A binder for this site on a cyanobacterial HEPN-like nuclease of the MAE_28990/MAE_18760 family faces a mixed chemical problem. The largely helical surface scatters carboxylates and amides among leucines and aromatic rings, so nonpolar patches must be covered without stranding their polar neighbours. Every structure and binding effect described here was computed rather than measured.

Target sequence: MGKIRTIDDLLDSLASESQRRKQEMITLNFLLDGRRKHEVKVICRSSVVLAYAHWEQFVHHAAEVYINYVDSRRLSLDKLSLNLQIVGCQRLIKNVINYKSEFGYQSQLIEQLKLKCSETVTLRYDEMKQKSNLDAESFQRICEILGIETTLWRDKYGFINDLYRTRCNIAHGELSSDSPQVEYAKEVLDFVIHGIDHFKTDIENAALNKDYLL

Starting minibinder, 63 residues: MDKKEELKKLSKKERNAYRVARHLKSGYSEDEIVEKLIEYFKKKPSSDPITEEEAKKLIKKFE

A model of the two together, with the target as the first chain:
């Protein structure tokens, strides 16, 4: 990932990554047309796996771009929205959880919260990322980390889970005749093409509106 | 709205409407999008409420 310092860096990174990934999926959608029956089965499985990979990778890329952009604003804890205060304090929070009988870590949390209110905090997406897998629960958690309101996504969670499970079955060597139907593969490609645009718009909106500020 | 410079020129209210419209573009009628825009703006504590007329104008602006 290139250095993300300006709003233009963020916008350009999101545009470039979304365009690159959408172009491959548009090509896959065309390849499904006019194919022989056994070729269609291979292309359907490939399309689901590749579309899922683009979805997963774009969501994590865009989240990291946003966190890096906010990090480059050089903000103190008292200037950040609550969700990003939690990101900035993640190591302190983990220490309290991991060493819960040790009063010293609880004291350190309080002392560091006071100090971080006046000093620049570091924000890192990797410290919040628990796993790369992108089921609906993980997507919801990413949105909570970023402060993205999820009402517009909730009716899509069933599909996100189905896509995740279908990709897992294909990737884990399900060699039966249980190939995805052409209609489902096209649905997946369409979902991911639009989903990448929707999530890109969510991030662009948050950055431009400065939703990262308290 | 395809260019970053146009996105940067929008007001906060216009960007919020653009976000909602982008989510709904392929799946909903204009009347449904208007209803969801009104609902969205009521939930945003820092946003003015949006009227039905304003929502219709914003949807057409982002076509």
């Amino acid at each position: 990932m290139g250095k993300i310092r300006t709003i233009d860096d963020l916008l350009d990174s999101l545009a470039s990554e979304s365009q690159r990934r959408k172009q491959e999926m548009i090509t896959l959608n065309f390849l499904l047309d006019g194919r022989r029956k056994h070729e269609v089965k291979v292309i359907c499985r490939s399309s689901v796996v590749l579309a899922y990979a683009h979805w997963e990778q774009f969501v994590h890329h865009a989240a990291e771009v946003y966190i890096n952009y906010v990090d480059s604003r050089r903000l103190s804890l008292d200037k950040l929205s609550l969700n990003l205060q939690i990101v900035g304090c993640q190591r302190l929070i983990k220490n309290v959880i991991n060493y819960k009988s040790e009063f010293g870590y609880q004291s350190q949390l309080i002392e560091q919260l006071k100090l971080k209110c006046s000093e620049t905090v570091t924000l890192r997406y990797d410290e919040m990322k628990q796993k790369s897998n992108l089921d609906a629960e993980s997507f919801q958690r990413i949105c909570e980390i970023l402060g993205i309101e999820t009402t517009l996504w909730r009716d899509k969670y069933g599909f996100i889970n189905d896509l995740y499970r279908t990709r897992c079955n294909i990737a884990h060597g399900e060699l039966s005749s249980d190939s995805p139907q052409v209609e489902y593969a096209k649905e997946v490609l369409d979902f991911v093409i639009h989903g990448i645009d929707h999530f890109k718009t969510d991030i662009e909106n948050a950055a431009l509106n400065k939703d990262y500020l308290l | 709205m395809d260019k970053k410079e146009e996105l940067k020129k929008l007001s906060k209210k216009e960007r919020n409407a653009y976000r909602v419209a982008r989510h709904l573009k392929s799946g909903y009628s204009e009347d449904e999008i208007v209803e969801k825009l009104i609902e969205y703006f009521k939930k945003k504590p820092s946003s003015d409420p949006i009227t039905e007329e304003e929502a219709k104008k914003l949807i057409k602006k982002f076509e």

The first candidate, Lys8→Arg + Tyr40→Phe, was predicted to weaken affinity greatly. Lys8, on binder helix 1, had formed a salt bridge with target Asp8 and lain against target Leu11, while Tyr40 on helix 3 only grazed target Glu149. No reliable complex emerged, so the cost could not be divided between the bulkier cation and the missing hydroxyl.

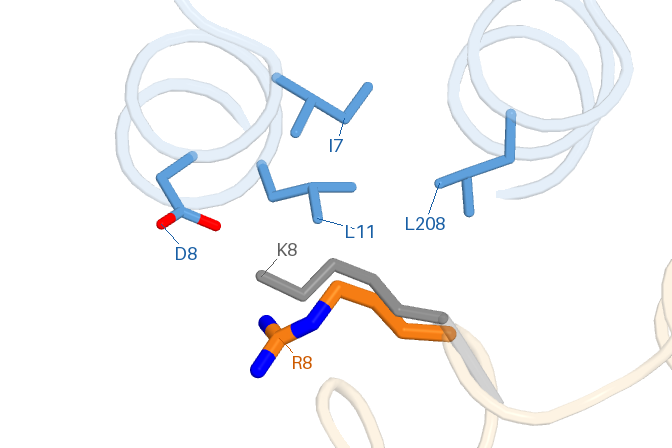
Lys8→Arg overlaid on the earlier pose near target Asp8 and Leu11, with the old side chain gray, the new one orange and target residues blue. The close-ups each come from a single predicted structure, whose polar contacts are dashed; the text follows the consensus of the predictions, so the two can differ.

For Lys8→Arg + Arg15→Ser, predicted affinity declined steeply, and the binder's placement was again uncertain. Arg15, on binder helix 2, had rested on target Leu208 and hydrogen-bonded to its backbone and to target Asn209. Serine is probably too short for that role, although the Lys8 replacement may have contributed.

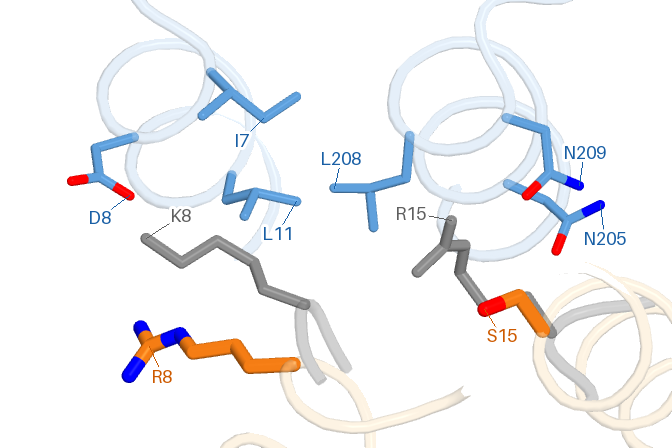
Lys8→Arg + Arg15→Ser overlaid on the earlier pose near target Asp8, Leu208 and Asn209.

Lys4→Val + Arg19→Ser produced looser modelled binding than the starting design. On binder helix 1, Val4 still touched target Leu11 but lacked the lysine's salt bridge to target Asp12. On helix 2, Arg19 had reached the target's Glu149 backbone, Thr201 and Asn205 and paired with its Asp202; serine kept only a hydrogen bond to Asp202. New contacts from binder helix 3 apparently did not make up for the two lost ion pairs.

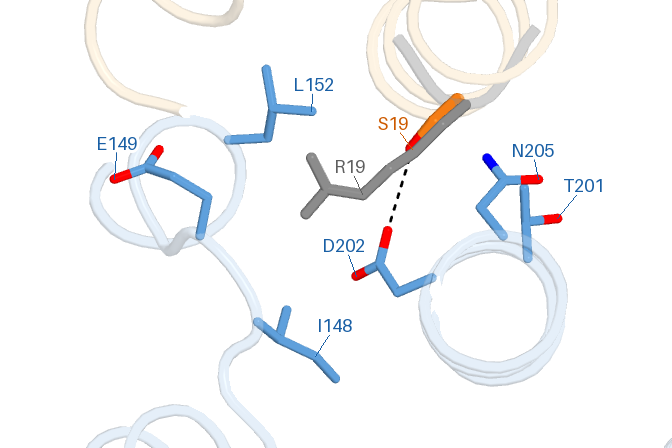
Arg19→Ser near target Glu149, Thr201, Asp202 and Asn205.

With Lys8→Tyr + Arg15→Met, the binder was expected to bind much less readily, and no dependable pose was found. Tyrosine offers no charge to target Asp8, and methionine, though suited to a leucine surface, cannot donate the hydrogen bonds that Arg15 had made.

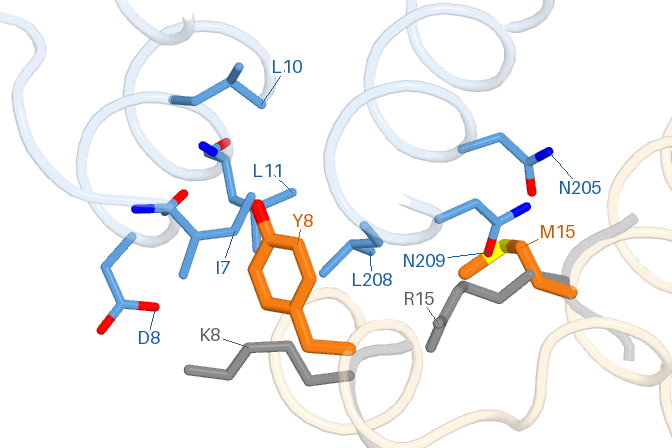
Lys8→Tyr + Arg15→Met overlaid on the earlier pose near target Asp8, Leu11 and Leu208.

Arg15→Lys + Lys43→Arg likely made a far looser binder, whose position could not be resolved. Both replacements conserved charge, and Lys43 on binder helix 3 had no persistent target contact. This suggested that position 15 depends on the guanidinium group, which can donate hydrogen bonds over a wider span than a lysine amine.

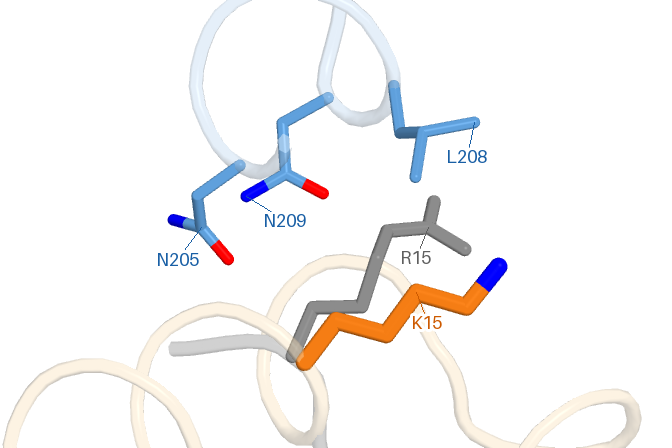
Arg15→Lys overlaid on the earlier pose near target Leu208 and Asn209.

Lys12→Leu + Arg22→Gln, both on binder helix 2, weakened predicted affinity. Leu12 lay against target Asn209 as the lysine had. Gln22 retained the backbone hydrogen bond to target His198 and the contact with target Thr201, but lost the salt bridge to target Asp197. Shedding two positive charges beside an acidic surface may have mattered, though neither replacement was isolated.

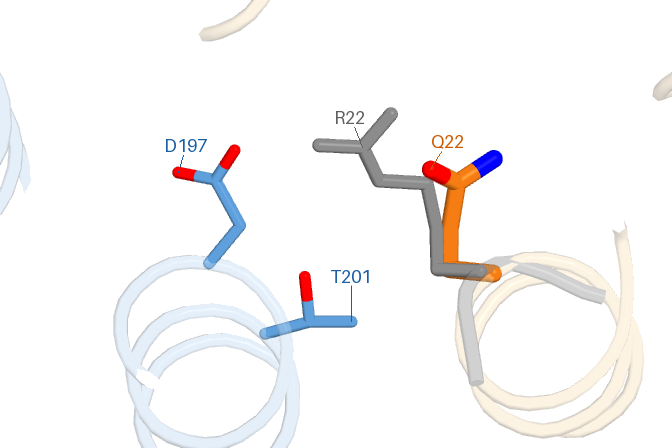
Arg22→Gln near target Asp197 and Thr201.

For Arg15→Tyr + Arg19→His, computed affinity fell sharply and no credible complex formed. Two flexible cations had become rings with little or no charge, presumably unable to reproduce the hydrogen bonds around target Leu208 or the salt bridge to target Asp202.

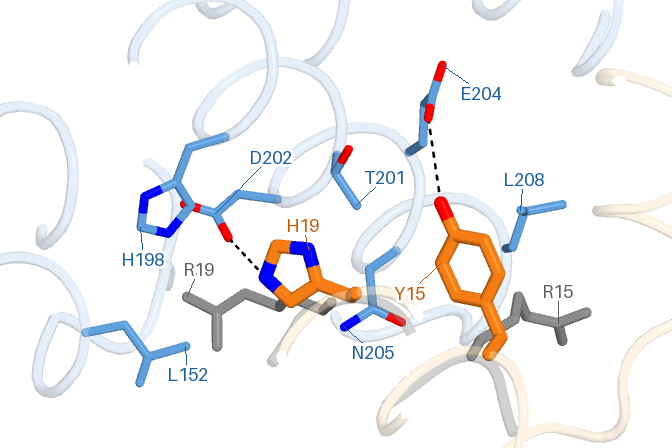
Arg15→Tyr + Arg19→His near target Asp202, Asn205 and Leu208.

Lys8→Leu + Thr51→Ser gave looser predicted binding than the starting design, which remained the best design so far. Leu8 merely brushed target Ile7, Asp8 and Leu208, and binder Lys4 took over the pairing with Asp8. Since binder loop position 51 made no lasting contact either way, the loss probably reflected exchanging a salt bridge and close packing for a poorly seated leucine.

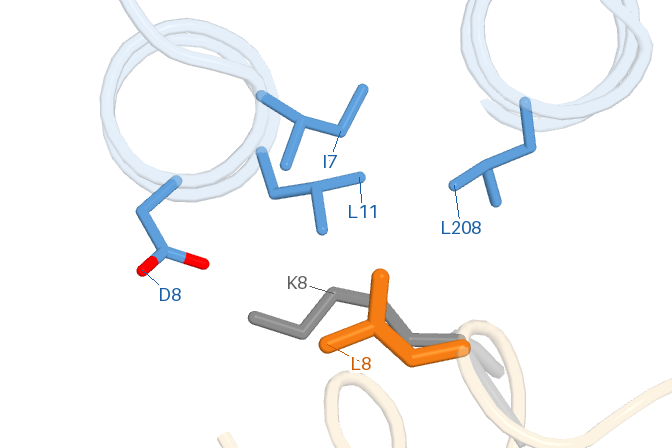
Lys8→Leu near target Ile7, Asp8, Leu11 and Leu208.

Carrying Asn16→Asp + Arg19→Lys, the binder was predicted to bind far less readily and had no settled pose. Asn16, on binder helix 2, had hydrogen-bonded to target Asn205 and Asn209. Aspartate lacks the amide's donor group, and lysine may not span the several partners of Arg19; either could have been responsible.

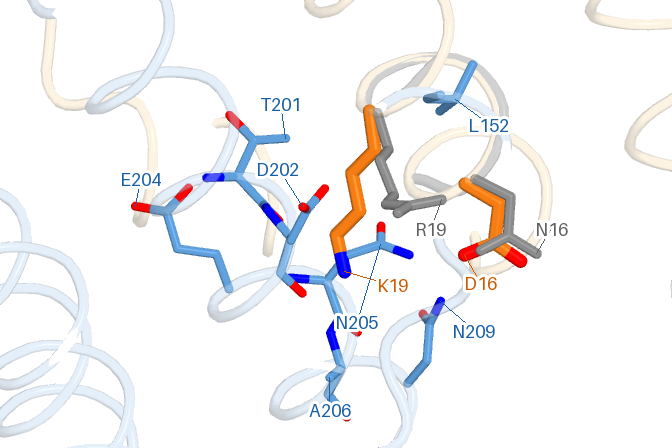
Asn16→Asp + Arg19→Lys overlaid on the earlier pose near target Asp202, Asn205 and Asn209.

Lys3→Glu + Lys43→Glu likely made a tighter binder and became the best design so far. Neither lysine, on binder helices 1 and 3, had touched the target consistently. Glu43 did not either, and Glu3 even approached the like charge of target Glu204. The contacts did not explain the gain.

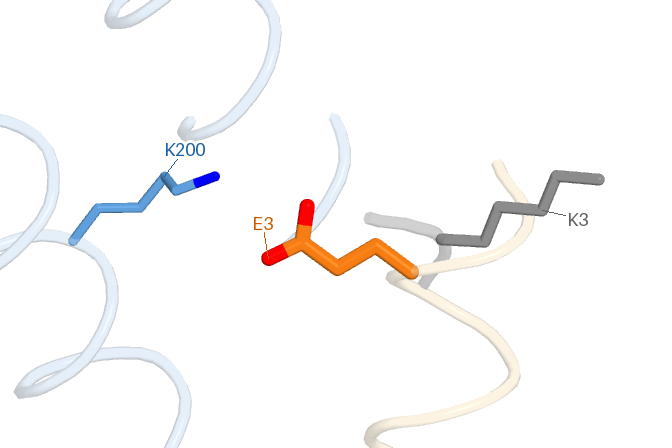
Lys3→Glu near target Lys200.

Lys12→Asp + Arg15→Glu, added to that design, greatly weakened predicted affinity and left the pose undefined. Both original binder residues had contacted target Asn209. Carboxylates cannot replace arginine as a hydrogen-bond donor, and they may also have been repelled by target Glu204 and Asp211.

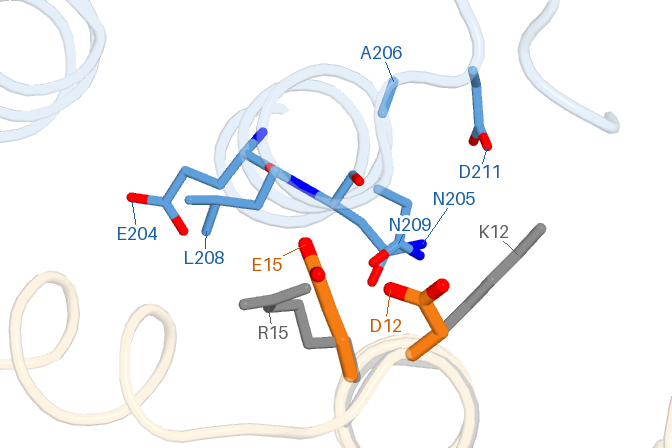
Lys12→Asp + Arg15→Glu overlaid on the earlier pose near target Glu204, Leu208, Asn209 and Asp211.

For Ser26→His + Lys44→Val + Leu58→Val, modelled affinity dropped far, with no trustworthy complex. In the binder, loop residue Ser26 had skimmed target His194, Lys44 on helix 3 had paired with target Glu149, and Leu58 on helix 4 had no regular target contact. The lost ion pair was one possible cause; another was that β-branched valines, which suit helices poorly, unsettled the fold.

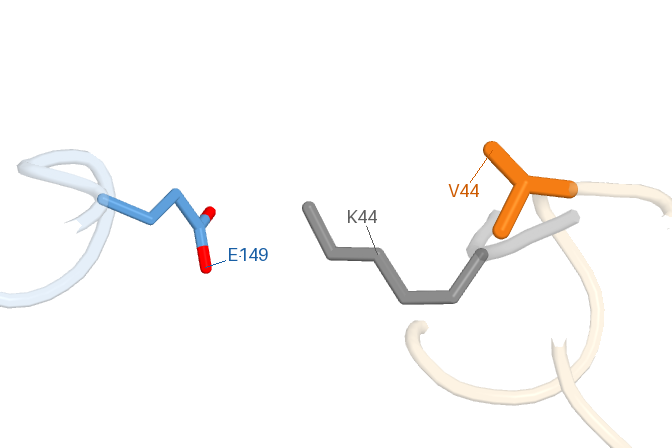
Lys44→Val overlaid on the earlier pose near target Glu149.

Arg22→Met + Ser26→His produced tighter predicted binding than the best design so far, and both were retained. Met22 gave up the salt bridge to target Asp197 but kept the backbone hydrogen bond to target His198 and lay against target Thr201. The larger His26 both packed against and hydrogen-bonded to target His194. That added contact plausibly helped, and histidine here was evidently not enough to explain the preceding loss.

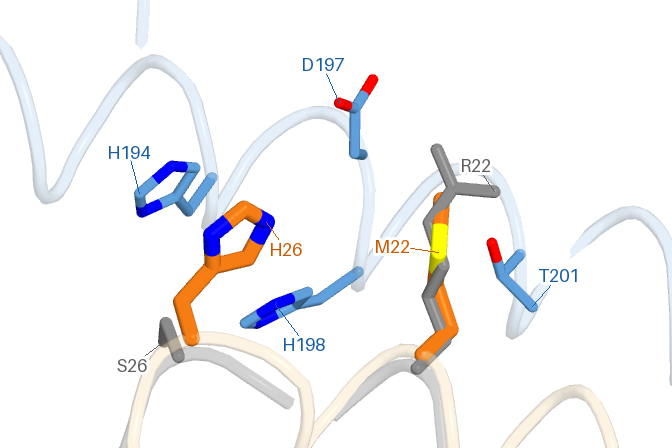
Arg22→Met + Ser26→His near target His194, Asp197, His198 and Thr201.

With Lys44→Ile + Phe62→Met, the binder was expected to bind much less readily, and its placement became unreliable. Isoleucine could not keep the salt bridge to target Glu149. Phe62, on binder helix 4, had no stable target contact, so any harm from replacing it probably acted through the binder's own packing.

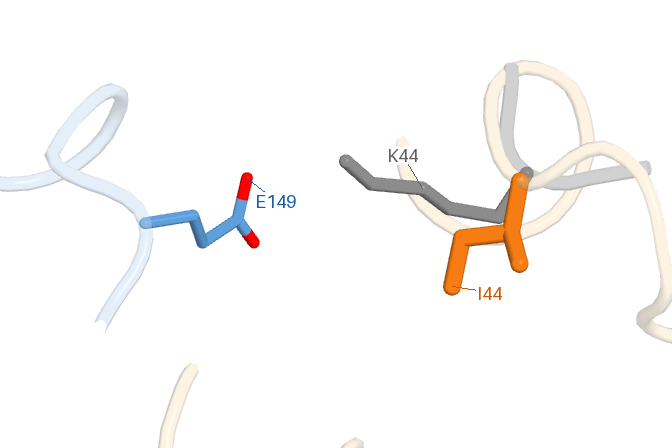
Lys44→Ile overlaid on the earlier pose near target Glu149.

Asn16→Asp + His23→Ile likely made a far looser binder, again without a convincing pose. His23, on binder helix 2, had nestled against target Leu152, Trp153 and His198 while hydrogen-bonding to target Asp202. Isoleucine supplies nonpolar bulk but neither a flat ring nor a donor. Because Asp16 had already appeared in a much weaker candidate, the two effects remained entangled.

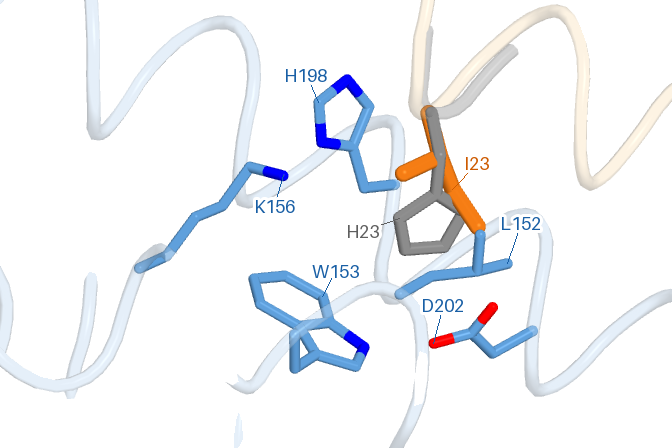
His23→Ile overlaid on the earlier pose near target Leu152, Trp153, His198 and Asp202.

Met22→Gln + Tyr40→His + Pro45→Tyr improved predicted affinity and became the best design so far. Gln22 made the same contacts as methionine. Binder Tyr40 had by now been hydrogen-bonding to target Glu149, whereas His40 rested on target Leu152, and binder Lys44 gained a hydrogen bond to target Thr151. Tyr45, in a binder loop, made no lasting contact. A better fit of helix 3 may have been responsible, but no single replacement could be credited.

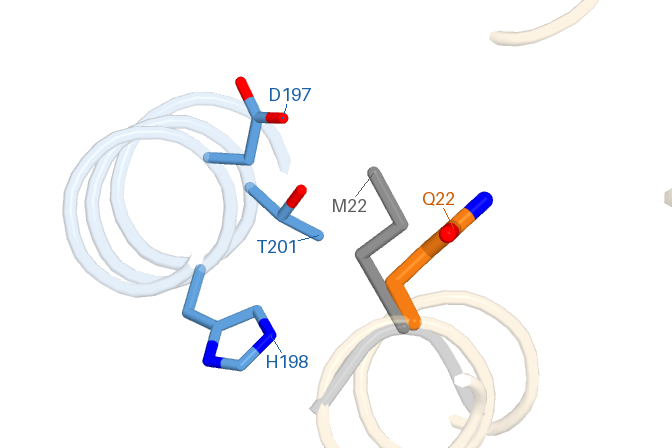
Met22→Gln near target Asp197, His198 and Thr201.

For Gln22→Met + Lys44→Ile, predicted affinity held about steady, and the pair was not adopted. Binder position 22 kept its contacts, while Ile44 exchanged the hydrogen bond to target Thr151 for packing against target Glu149. The earlier loss with Ile44 therefore probably owed something to Phe62→Met or to the different surroundings on helix 3.

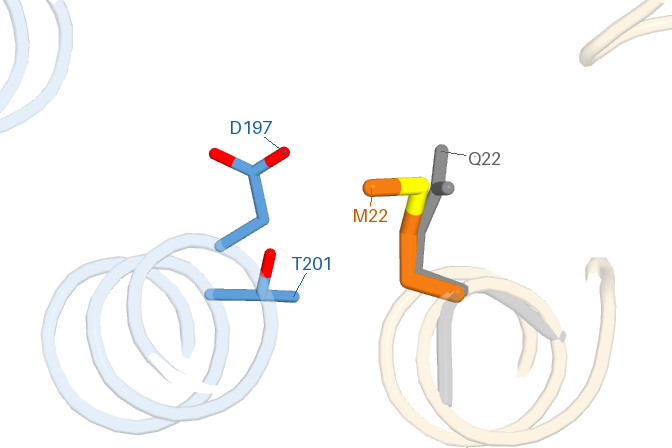
Gln22→Met near target Asp197 and Thr201.

Arg15→Leu + Asn16→Gln + Arg19→Met produced much looser modelled binding than the best design so far. Leu15 still lay on target Leu208, and Met19 on target Thr201, Asp202 and Asn205, but the arginines' hydrogen bonds and the salt bridges to target Glu149 and Asp202 were gone. The longer Gln16 scarcely reached target Asn205 and Asn209, and binder Val20 and His40 both left target Leu152. Nonpolar contact apparently could not replace the polar network.

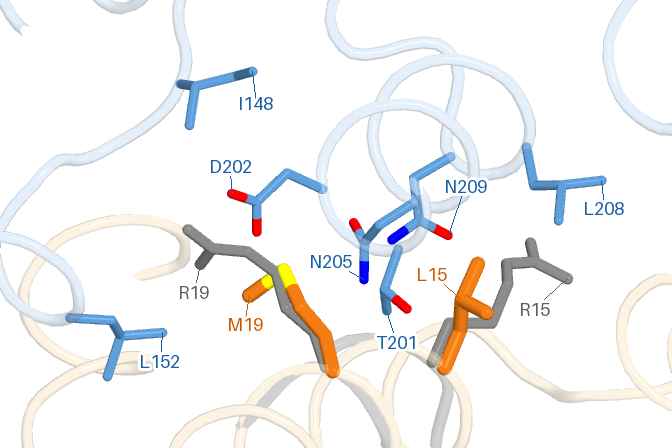
Arg15→Leu + Arg19→Met near target Thr201, Asp202, Asn205 and Leu208.

The best design overall carried Lys3→Glu + Arg22→Gln + Ser26→His + Tyr40→His + Lys43→Glu + Pro45→Tyr relative to the start. It was predicted to bind far better, with a confidently modelled interface.

Final sequence: MDEKEELKKLSKKERNAYRVAQHLKHGYSEDEIVEKLIEHFKEKYSSDPITEEEAKKLIKKFE

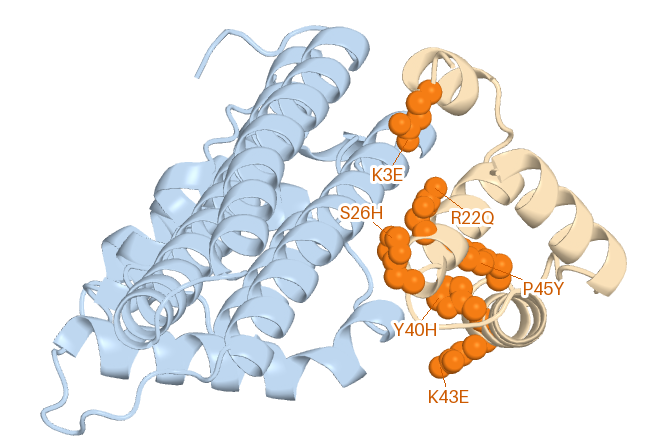
The final complex, with the target pale blue, the binder pale orange and side chains that differ from the start as orange spheres.

The predictions favored a binder whose second helix carries the interface through long cations and precisely placed hydrogen bonds: Arg15 for target Leu208 and Asn209, Asn16 for target Asn205 and Asn209, Arg19 for target Glu149 and Asp202, and His23 between target Leu152, Trp153, His198 and Asp202. Every candidate altering one of these fared worse, although always with other replacements present. On binder helix 1, lysines at positions 4 and 8 suited target Asp12 and Asp8 while covering target Leu11.

The edges were more permissive. The favored designs placed binder histidines at 26 and 40, against target His194 and Leu152, and glutamates at 3 and 43. They accepted glutamine or methionine at 22, and in the final setting isoleucine at 44. The predictions argued against shortening, neutralizing or reversing the central arginines, against assuming that lysine and arginine are interchangeable, and, more tentatively, against disturbing binder Leu58 and Phe62, which may support the fold.